Minibinder design against an MmcQ/YjbR family DNA-binding protein from Eubacteriales

Target sequence: MKYEWLDEYLLSLPGAEKDYKPEWAWFRYMIRGKLFAAVCSPRGMKDAAYNGHDLVNLKCGPAEAELLRAQHPEILPGFYCDKRLWIACLLDGALPDRVLRDLCANSHRLVLEKLPKYVQREILGE

Starting binder sequence: QDVYEAMRETAGRLGANMTSDDVEDMVNDSGITLAEYQQLEDAVDAGDIAAQERLVRKFLRRYRAAQRRAAQ

Predicted complex (target, then binder):
């Protein structure tokens, strides 16, 4: 996989925990049980655009998701996620490391800010 | 039509007013299998309202049960 740093970076984000969802074959990255990233490798899916690629699903703002998909062929609508709010970044494309890292951090931030404020303070050590 | 949007609309027809965050929680936390999601996807593609309602009613029952366990 091109982005060897991805797992370690996702787990470095405050409060991040990883699990595996066997029936979906997803590696999930969560904050207090709320998904902010999912890594998977689709095979035999109805939409062939995902098949044969490792990808990461990330939460995104809806306007930003549209812009990113228009700019980057390796960014697709979220895979089995709300396609208005999530993107799928193919992990065998040309997306620069810094861009992917920033998208991961932004997904984490969007999910973190939806938690109750006292939970946010606990996670951030404040 | 996006499957998450269809779930939210269908839940509304069944009397459950769910936000987008609620639907994400339902999919992620309620034991919905990939096969069940794909059945809903097929029902949405076919415009099969009765199948959508049957599946979403099942998902809502699991979601409510999961919420009760988390509250204990």

All structures and binding effects described here were predicted by evaluating computer models of the complex, and none was measured.

Round 1. Introduced into the starting design, the first parent, lysine in place of Glu24 produced a large loss in predicted binding. In the binder's second helix, Glu24 had formed a salt bridge with target Lys59 and had both hydrogen-bonded to and packed against target Trp86. Lysine kept only the packing. Trading an acid for a base beside Lys59 probably cost far more than was gained by removing a negative charge near target Asp82.

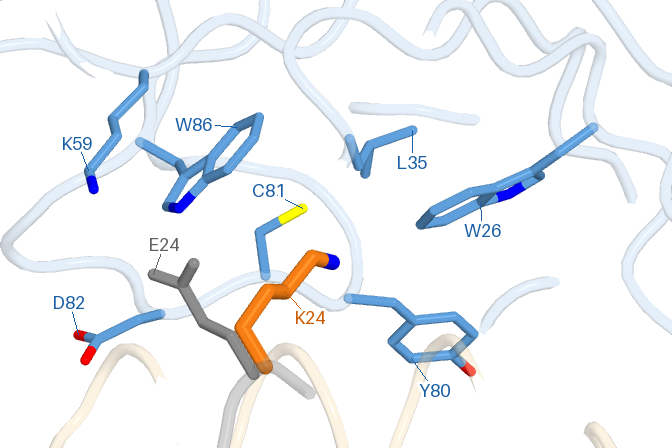
Lysine (orange) in place of binder Glu24 (gray), with target residues including Lys59, Asp82 and Trp86 in blue. Dashes in these pictures mark polar contacts in a single prediction; a bond that most other predictions lack is treated as absent in the text.

Round 2. In this binder, glycine in place of Val27 sharply reduced predicted binding. Val27, also in the second helix, had rested against target Trp24 and made a backbone hydrogen bond to target Lys21. Glycine held neither contact, and the salt bridge from binder Asp21 to target Lys59 also disappeared. Glycine's flexibility may have unsettled the helix.

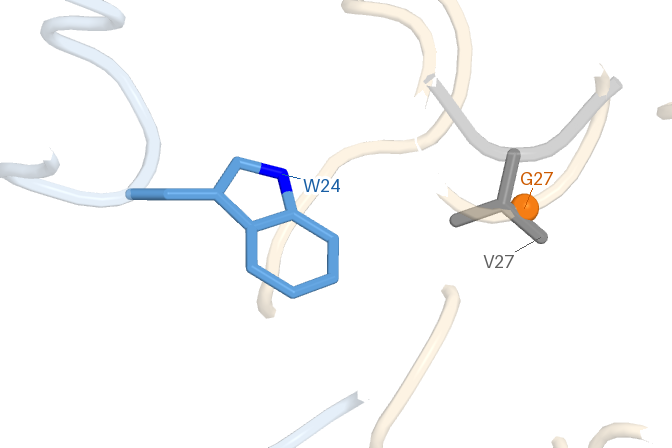
Glycine in place of binder Val27, shown with target Trp24.

Round 3. For leucine in place of Asn28, the prediction was weaker binding than the parent's. Leucine packed against Leu35 on a target strand, but the backbone hydrogen bond from position 28 to target Arg28 was lost, as was that from binder Val27 to target Lys21. The new hydrophobic contact apparently did not compensate for those bonds.

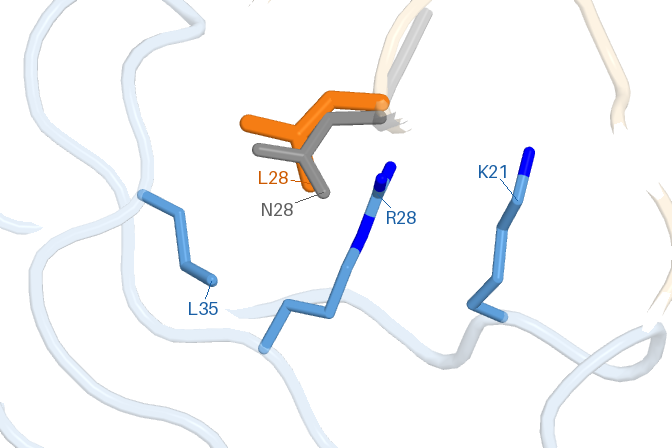
Leucine in place of binder Asn28, with target Lys21, Arg28 and Leu35.

Round 4. Judged against the parent, the variant with leucine in place of Val27 had a looser modelled hold on the target. The backbone bond to target Lys21 survived, but the packing on target Trp24 did not. Farther away, binder Asp2 lost its hydrogen bond to target Lys83, and binder Tyr4 stopped packing on target Tyr80. These scattered changes suggested that the binder sat differently, despite the similar chemistry of the two side chains.

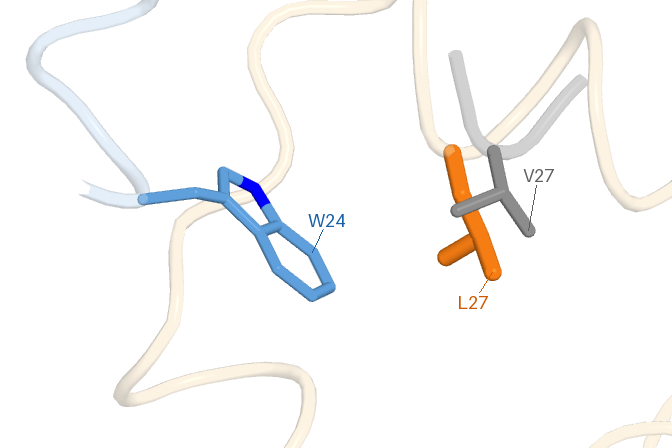
Leucine in place of binder Val27, shown with target Trp24.

Round 5. In silico, alanine in place of Val27, together with arginine in place of Asp29, lowered affinity greatly. Alanine retained the backbone bond to target Lys21 but no longer packed on target Trp24. Asp29, in the same helix, had only grazed target Gly33, whereas arginine put a positive charge near target Lys34. Lost packing and charge repulsion were both plausible causes, and their shares could not be separated.

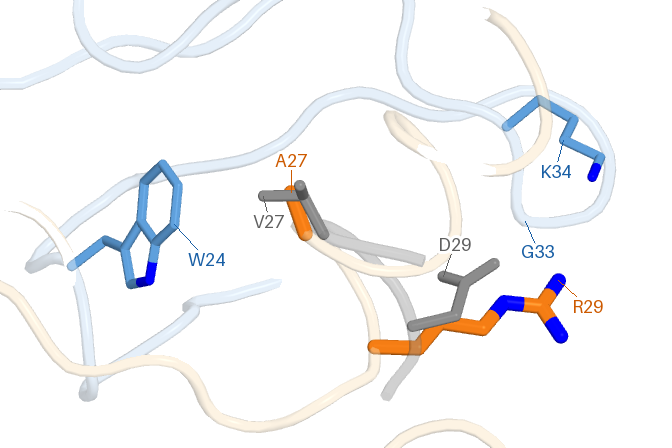
Alanine in place of binder Val27 and arginine in place of Asp29, with target Trp24, Gly33 and Lys34.

Round 6. The binder bearing tyrosine in place of Arg8 and glutamate in place of Asp45 was predicted to stick to the target less well than the parent. Position 8, in the first helix, had no stable target contact before or after. Glu45, in the third helix, preserved the salt bridge to target Lys46. Binder Ser20 lost its hydrogen bond to target Arg84, but contacts at the substituted positions did not explain the decline.

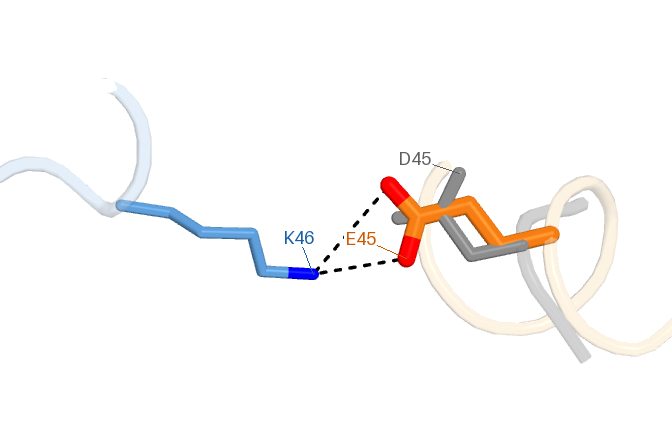
Glutamate in place of binder Asp45, shown with target Lys46.

Round 7. Introduced into the parent, lysine in place of Ser20 produced a loss in computed binding. The small serine in the second helix had hydrogen-bonded to Arg84 in a target loop. Lysine gave up that bond and brought its own positive charge close to the arginine, probably turning an attraction into a repulsion.

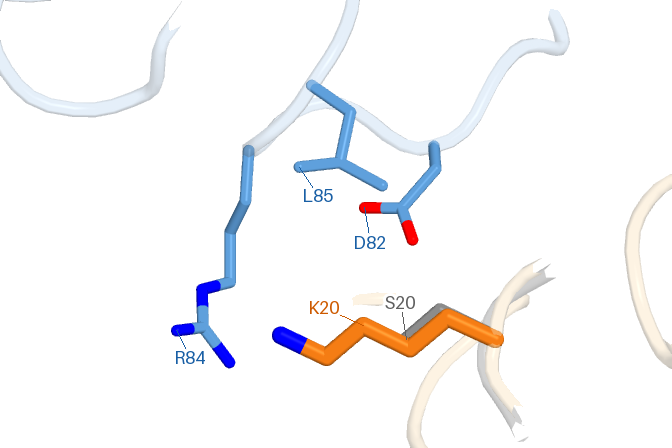
Lysine in place of binder Ser20, with target Asp82, Arg84 and Leu85.

Round 8. Tryptophan in place of both Asp21 and Gln38 reduced predicted binding. Binder Asp21 had formed salt bridges with target Lys59 and Lys114, and tryptophan exchanged these for packing on target Lys34, Val111 and Lys114. In the third helix, Trp38 still hydrogen-bonded to target Tyr80, as glutamine had, and also packed against it. Removing an acid from a lysine-rich patch was the likelier cause, although neither substitution was tested alone.

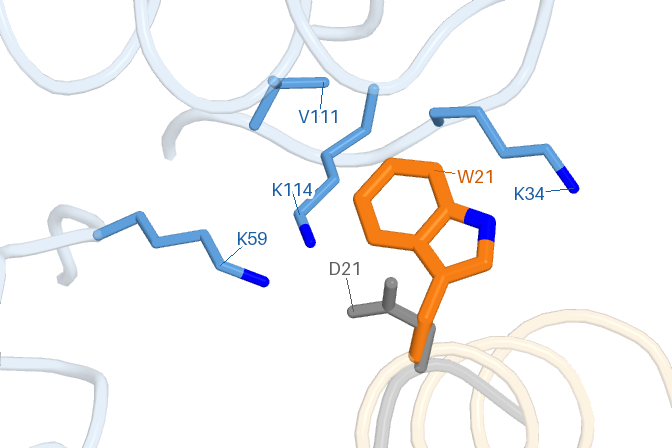
Tryptophan in place of binder Asp21, with target Lys34, Lys59, Val111 and Lys114.

Round 9. For phenylalanine in place of Val27, predicted binding was about the same as the parent's, and the substitution was not kept. Phenylalanine maintained the backbone bond to target Lys21 without packing on target Trp24. Elsewhere, binder Asn28 gained a backbone bond to Lys21, and binder Arg8 formed a salt bridge with target Asp82 while also nearing the like-charged Arg84. The new bonds may have offset the lost packing. Contact with Trp24 alone therefore did not account for the results at position 27.

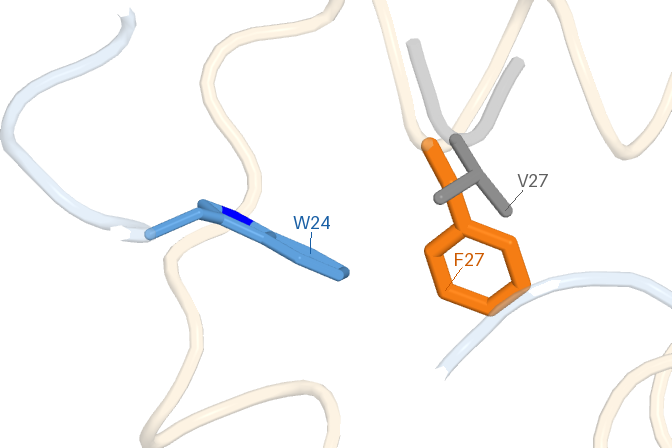
Phenylalanine in place of binder Val27, shown with target Trp24.

Round 10. With asparagine in place of Asp29 and arginine in place of Asp45, the modelled hold on the target was firmer, and this variant became the parent. Asn29 hydrogen-bonded to the backbone of target Gly33, which aspartate had scarcely reached. An amide can donate a hydrogen bond to a backbone carbonyl, whereas a charged carboxylate cannot. Binder Gln38 also began packing on target Tyr80. Arg45 replaced a salt bridge to target Lys46 with a seemingly unfavorable like-charge pairing, but this round could not separate the two substitutions.

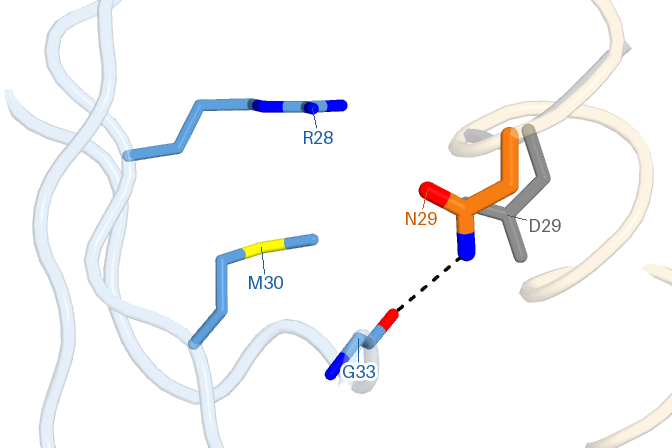
Asparagine in place of binder Asp29, with target Arg28, Met30 and Gly33.

Round 11. In silico, leucine in place of Asn29 lowered affinity relative to the new parent. Leucine resembles asparagine in size but has no polar group on its side chain, and it made only marginal contact with target Gly33. The hydrogen bond was lost, along with the packing of binder Gln38 on target Tyr80. Filling the space was apparently not enough.

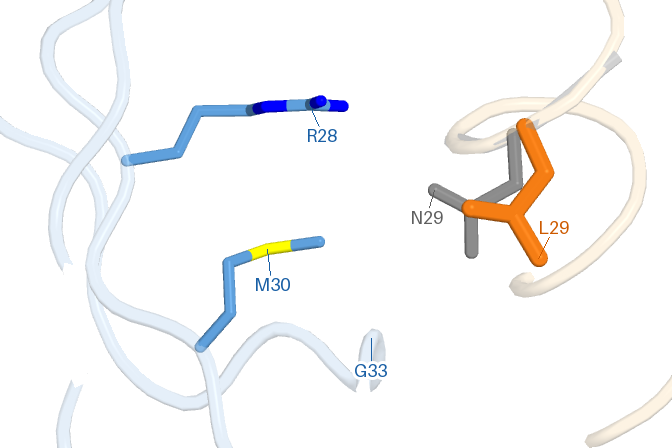
Leucine in place of binder Asn29, with target Arg28, Met30 and Gly33.

Round 12. The binder bearing aspartate in place of Asn29 was expected to stick less well than the parent. The bond to target Gly33 vanished, and binder Asn28 and Gln38 stopped packing on target Leu35 and Tyr80, respectively. Because Arg45 stayed, this reversal isolated a predicted benefit of Asn29, most likely from its ability to donate a hydrogen bond.

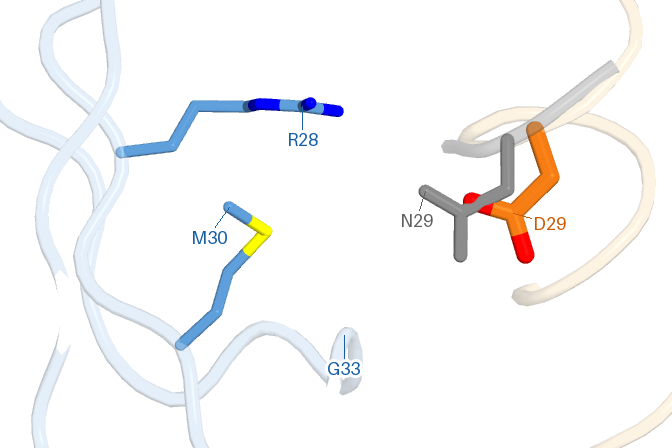
Aspartate in place of binder Asn29, with target Arg28, Met30 and Gly33.

Round 13. Introduced into the parent, valine in place of Tyr37 produced a gain in predicted binding and was carried forward. From the third helix, valine packed on target Trp24 and Tyr80, just as tyrosine had. Binder Glu41 gained a hydrogen bond to Tyr80 as Gln38 lost one. Binder Asp2 and Asp21 picked up packing on target Lys83 and Lys114, respectively, and binder Glu24 no longer lay close to target Asp82. The smaller side chain may have let the binder settle more snugly against the two aromatic rings.

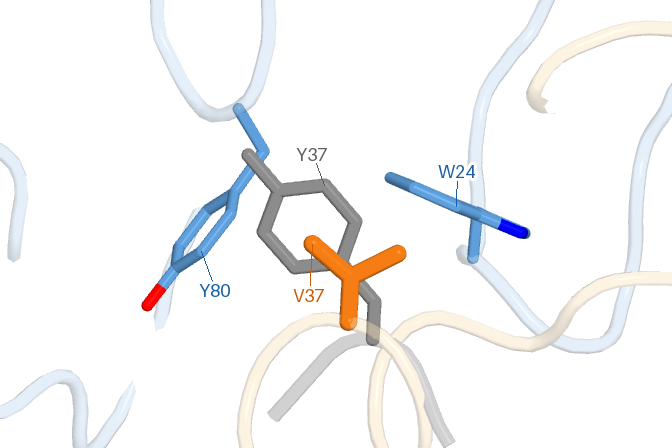
Valine in place of binder Tyr37, with target Trp24 and Tyr80.

Round 14. In this binder, proline in place of Glu24, combined with leucine in place of Val27, reduced predicted binding severely. Proline lost all of the glutamate's contacts with target Lys59 and Trp86, and it may also have distorted the second helix. Leu27 merely brushed target Trp24 and lacked the backbone bond to target Lys21. Both positions had been sensitive earlier, so either substitution could have contributed.

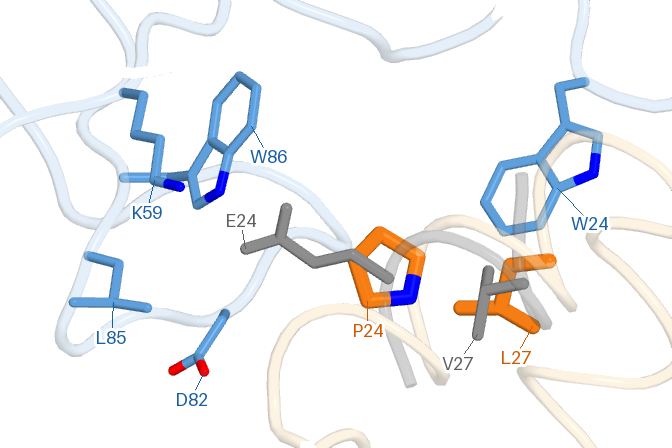
Proline in place of binder Glu24 and leucine in place of Val27, with target residues including Trp24, Lys59 and Trp86.

Round 15. For tryptophan in place of Tyr4 together with alanine in place of Glu24, the prediction was weaker binding than the parent's. In the first helix, Trp4 still packed along target Tyr80, Cys81 and Asp82, but it lacked tyrosine's hydrogen bond to the Tyr80 backbone. Ala24 made no lasting contact, leaving target Lys59 and Trp86 without the glutamate. Each substitution removed polar interactions, and neither could be blamed alone.

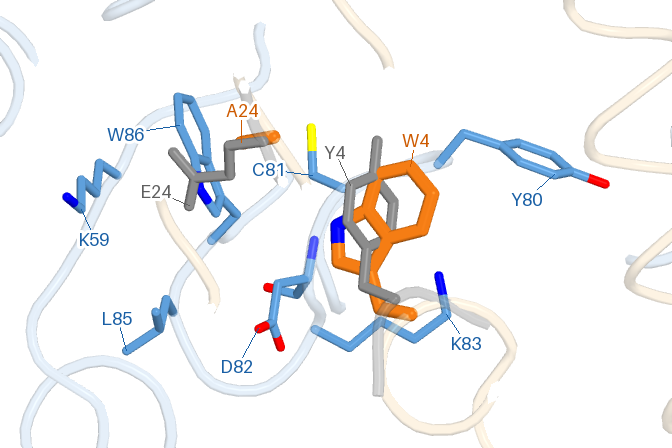
Tryptophan in place of binder Tyr4 and alanine in place of Glu24, with target residues including Lys59, Tyr80, Cys81, Asp82 and Trp86.

Round 16. Judged against the parent, the variant with tyrosine in place of Arg8 and aspartate in place of Asn29 had a looser predicted hold. Position 8 again had no stable contact either way. Asp29 lost the bond to target Gly33 and only skimmed that residue and target Arg28, while binder Ser20 lost its bond to target Arg84. The result agreed with round 12, although Tyr8 may have contributed.

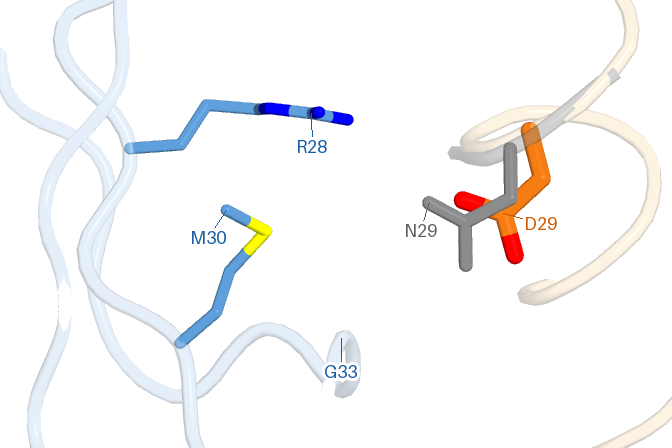
Aspartate in place of binder Asn29, with target Arg28, Met30 and Gly33.

The best design was the variant from round 13, with asparagine in place of Asp29, valine in place of Tyr37 and arginine in place of Asp45. It was predicted to bind better than the starting design, and its interface was modelled with confidence.

Final binder sequence: QDVYEAMRETAGRLGANMTSDDVEDMVNNSGITLAEVQQLEDAVRAGDIAAQERLVRKFLRRYRAAQRRAAQ

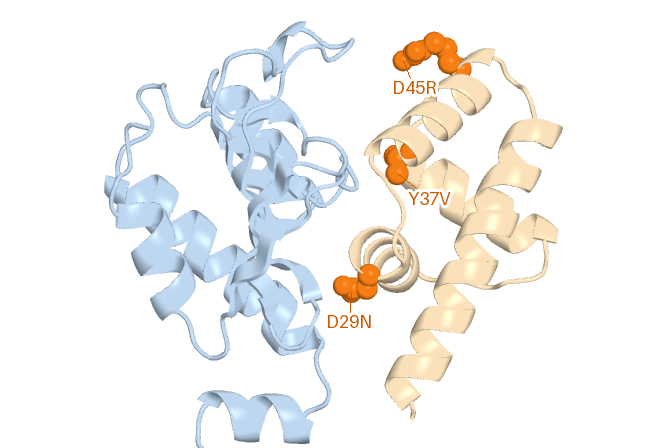
The final complex, with the target in pale blue, the binder in pale orange and the side chains that differ from the start as orange spheres.

Overall, the predictions favored a second helix that presented acids to the target's lysines: Asp21 to Lys59 and Lys114, and Glu24 to Lys59 and the neighboring Trp86. Binder Asp25 paired similarly with target Lys34 but was never varied. The same helix did best with small, polar Ser20 beside target Arg84, Asn28 by target Arg28 and Leu35, and a hydrogen-bond donor, Asn29, at the backbone of target Gly33. At binder position 27, valine was preferred and only phenylalanine matched it.

Target Trp24 and Tyr80 were met by hydrophobic binder residues, Leu34 and Val37, with compact valine favored over tyrosine. Binder Tyr4 and Glu41 added packing and hydrogen bonds at Tyr80. Near target Lys46, binder Asp42 supplied a salt bridge, and Arg45 was carried along without evidence that it helped.

The predictions argued against lysine at binder positions 20 and 24, glycine or leucine at 27, leucine at 28, and leucine or aspartate at 29. Less directly, they discouraged proline or alanine at 24, alanine at 27, arginine at 29, and giving up the polar contacts of Tyr4 or Asp21 for the bulk of tryptophan.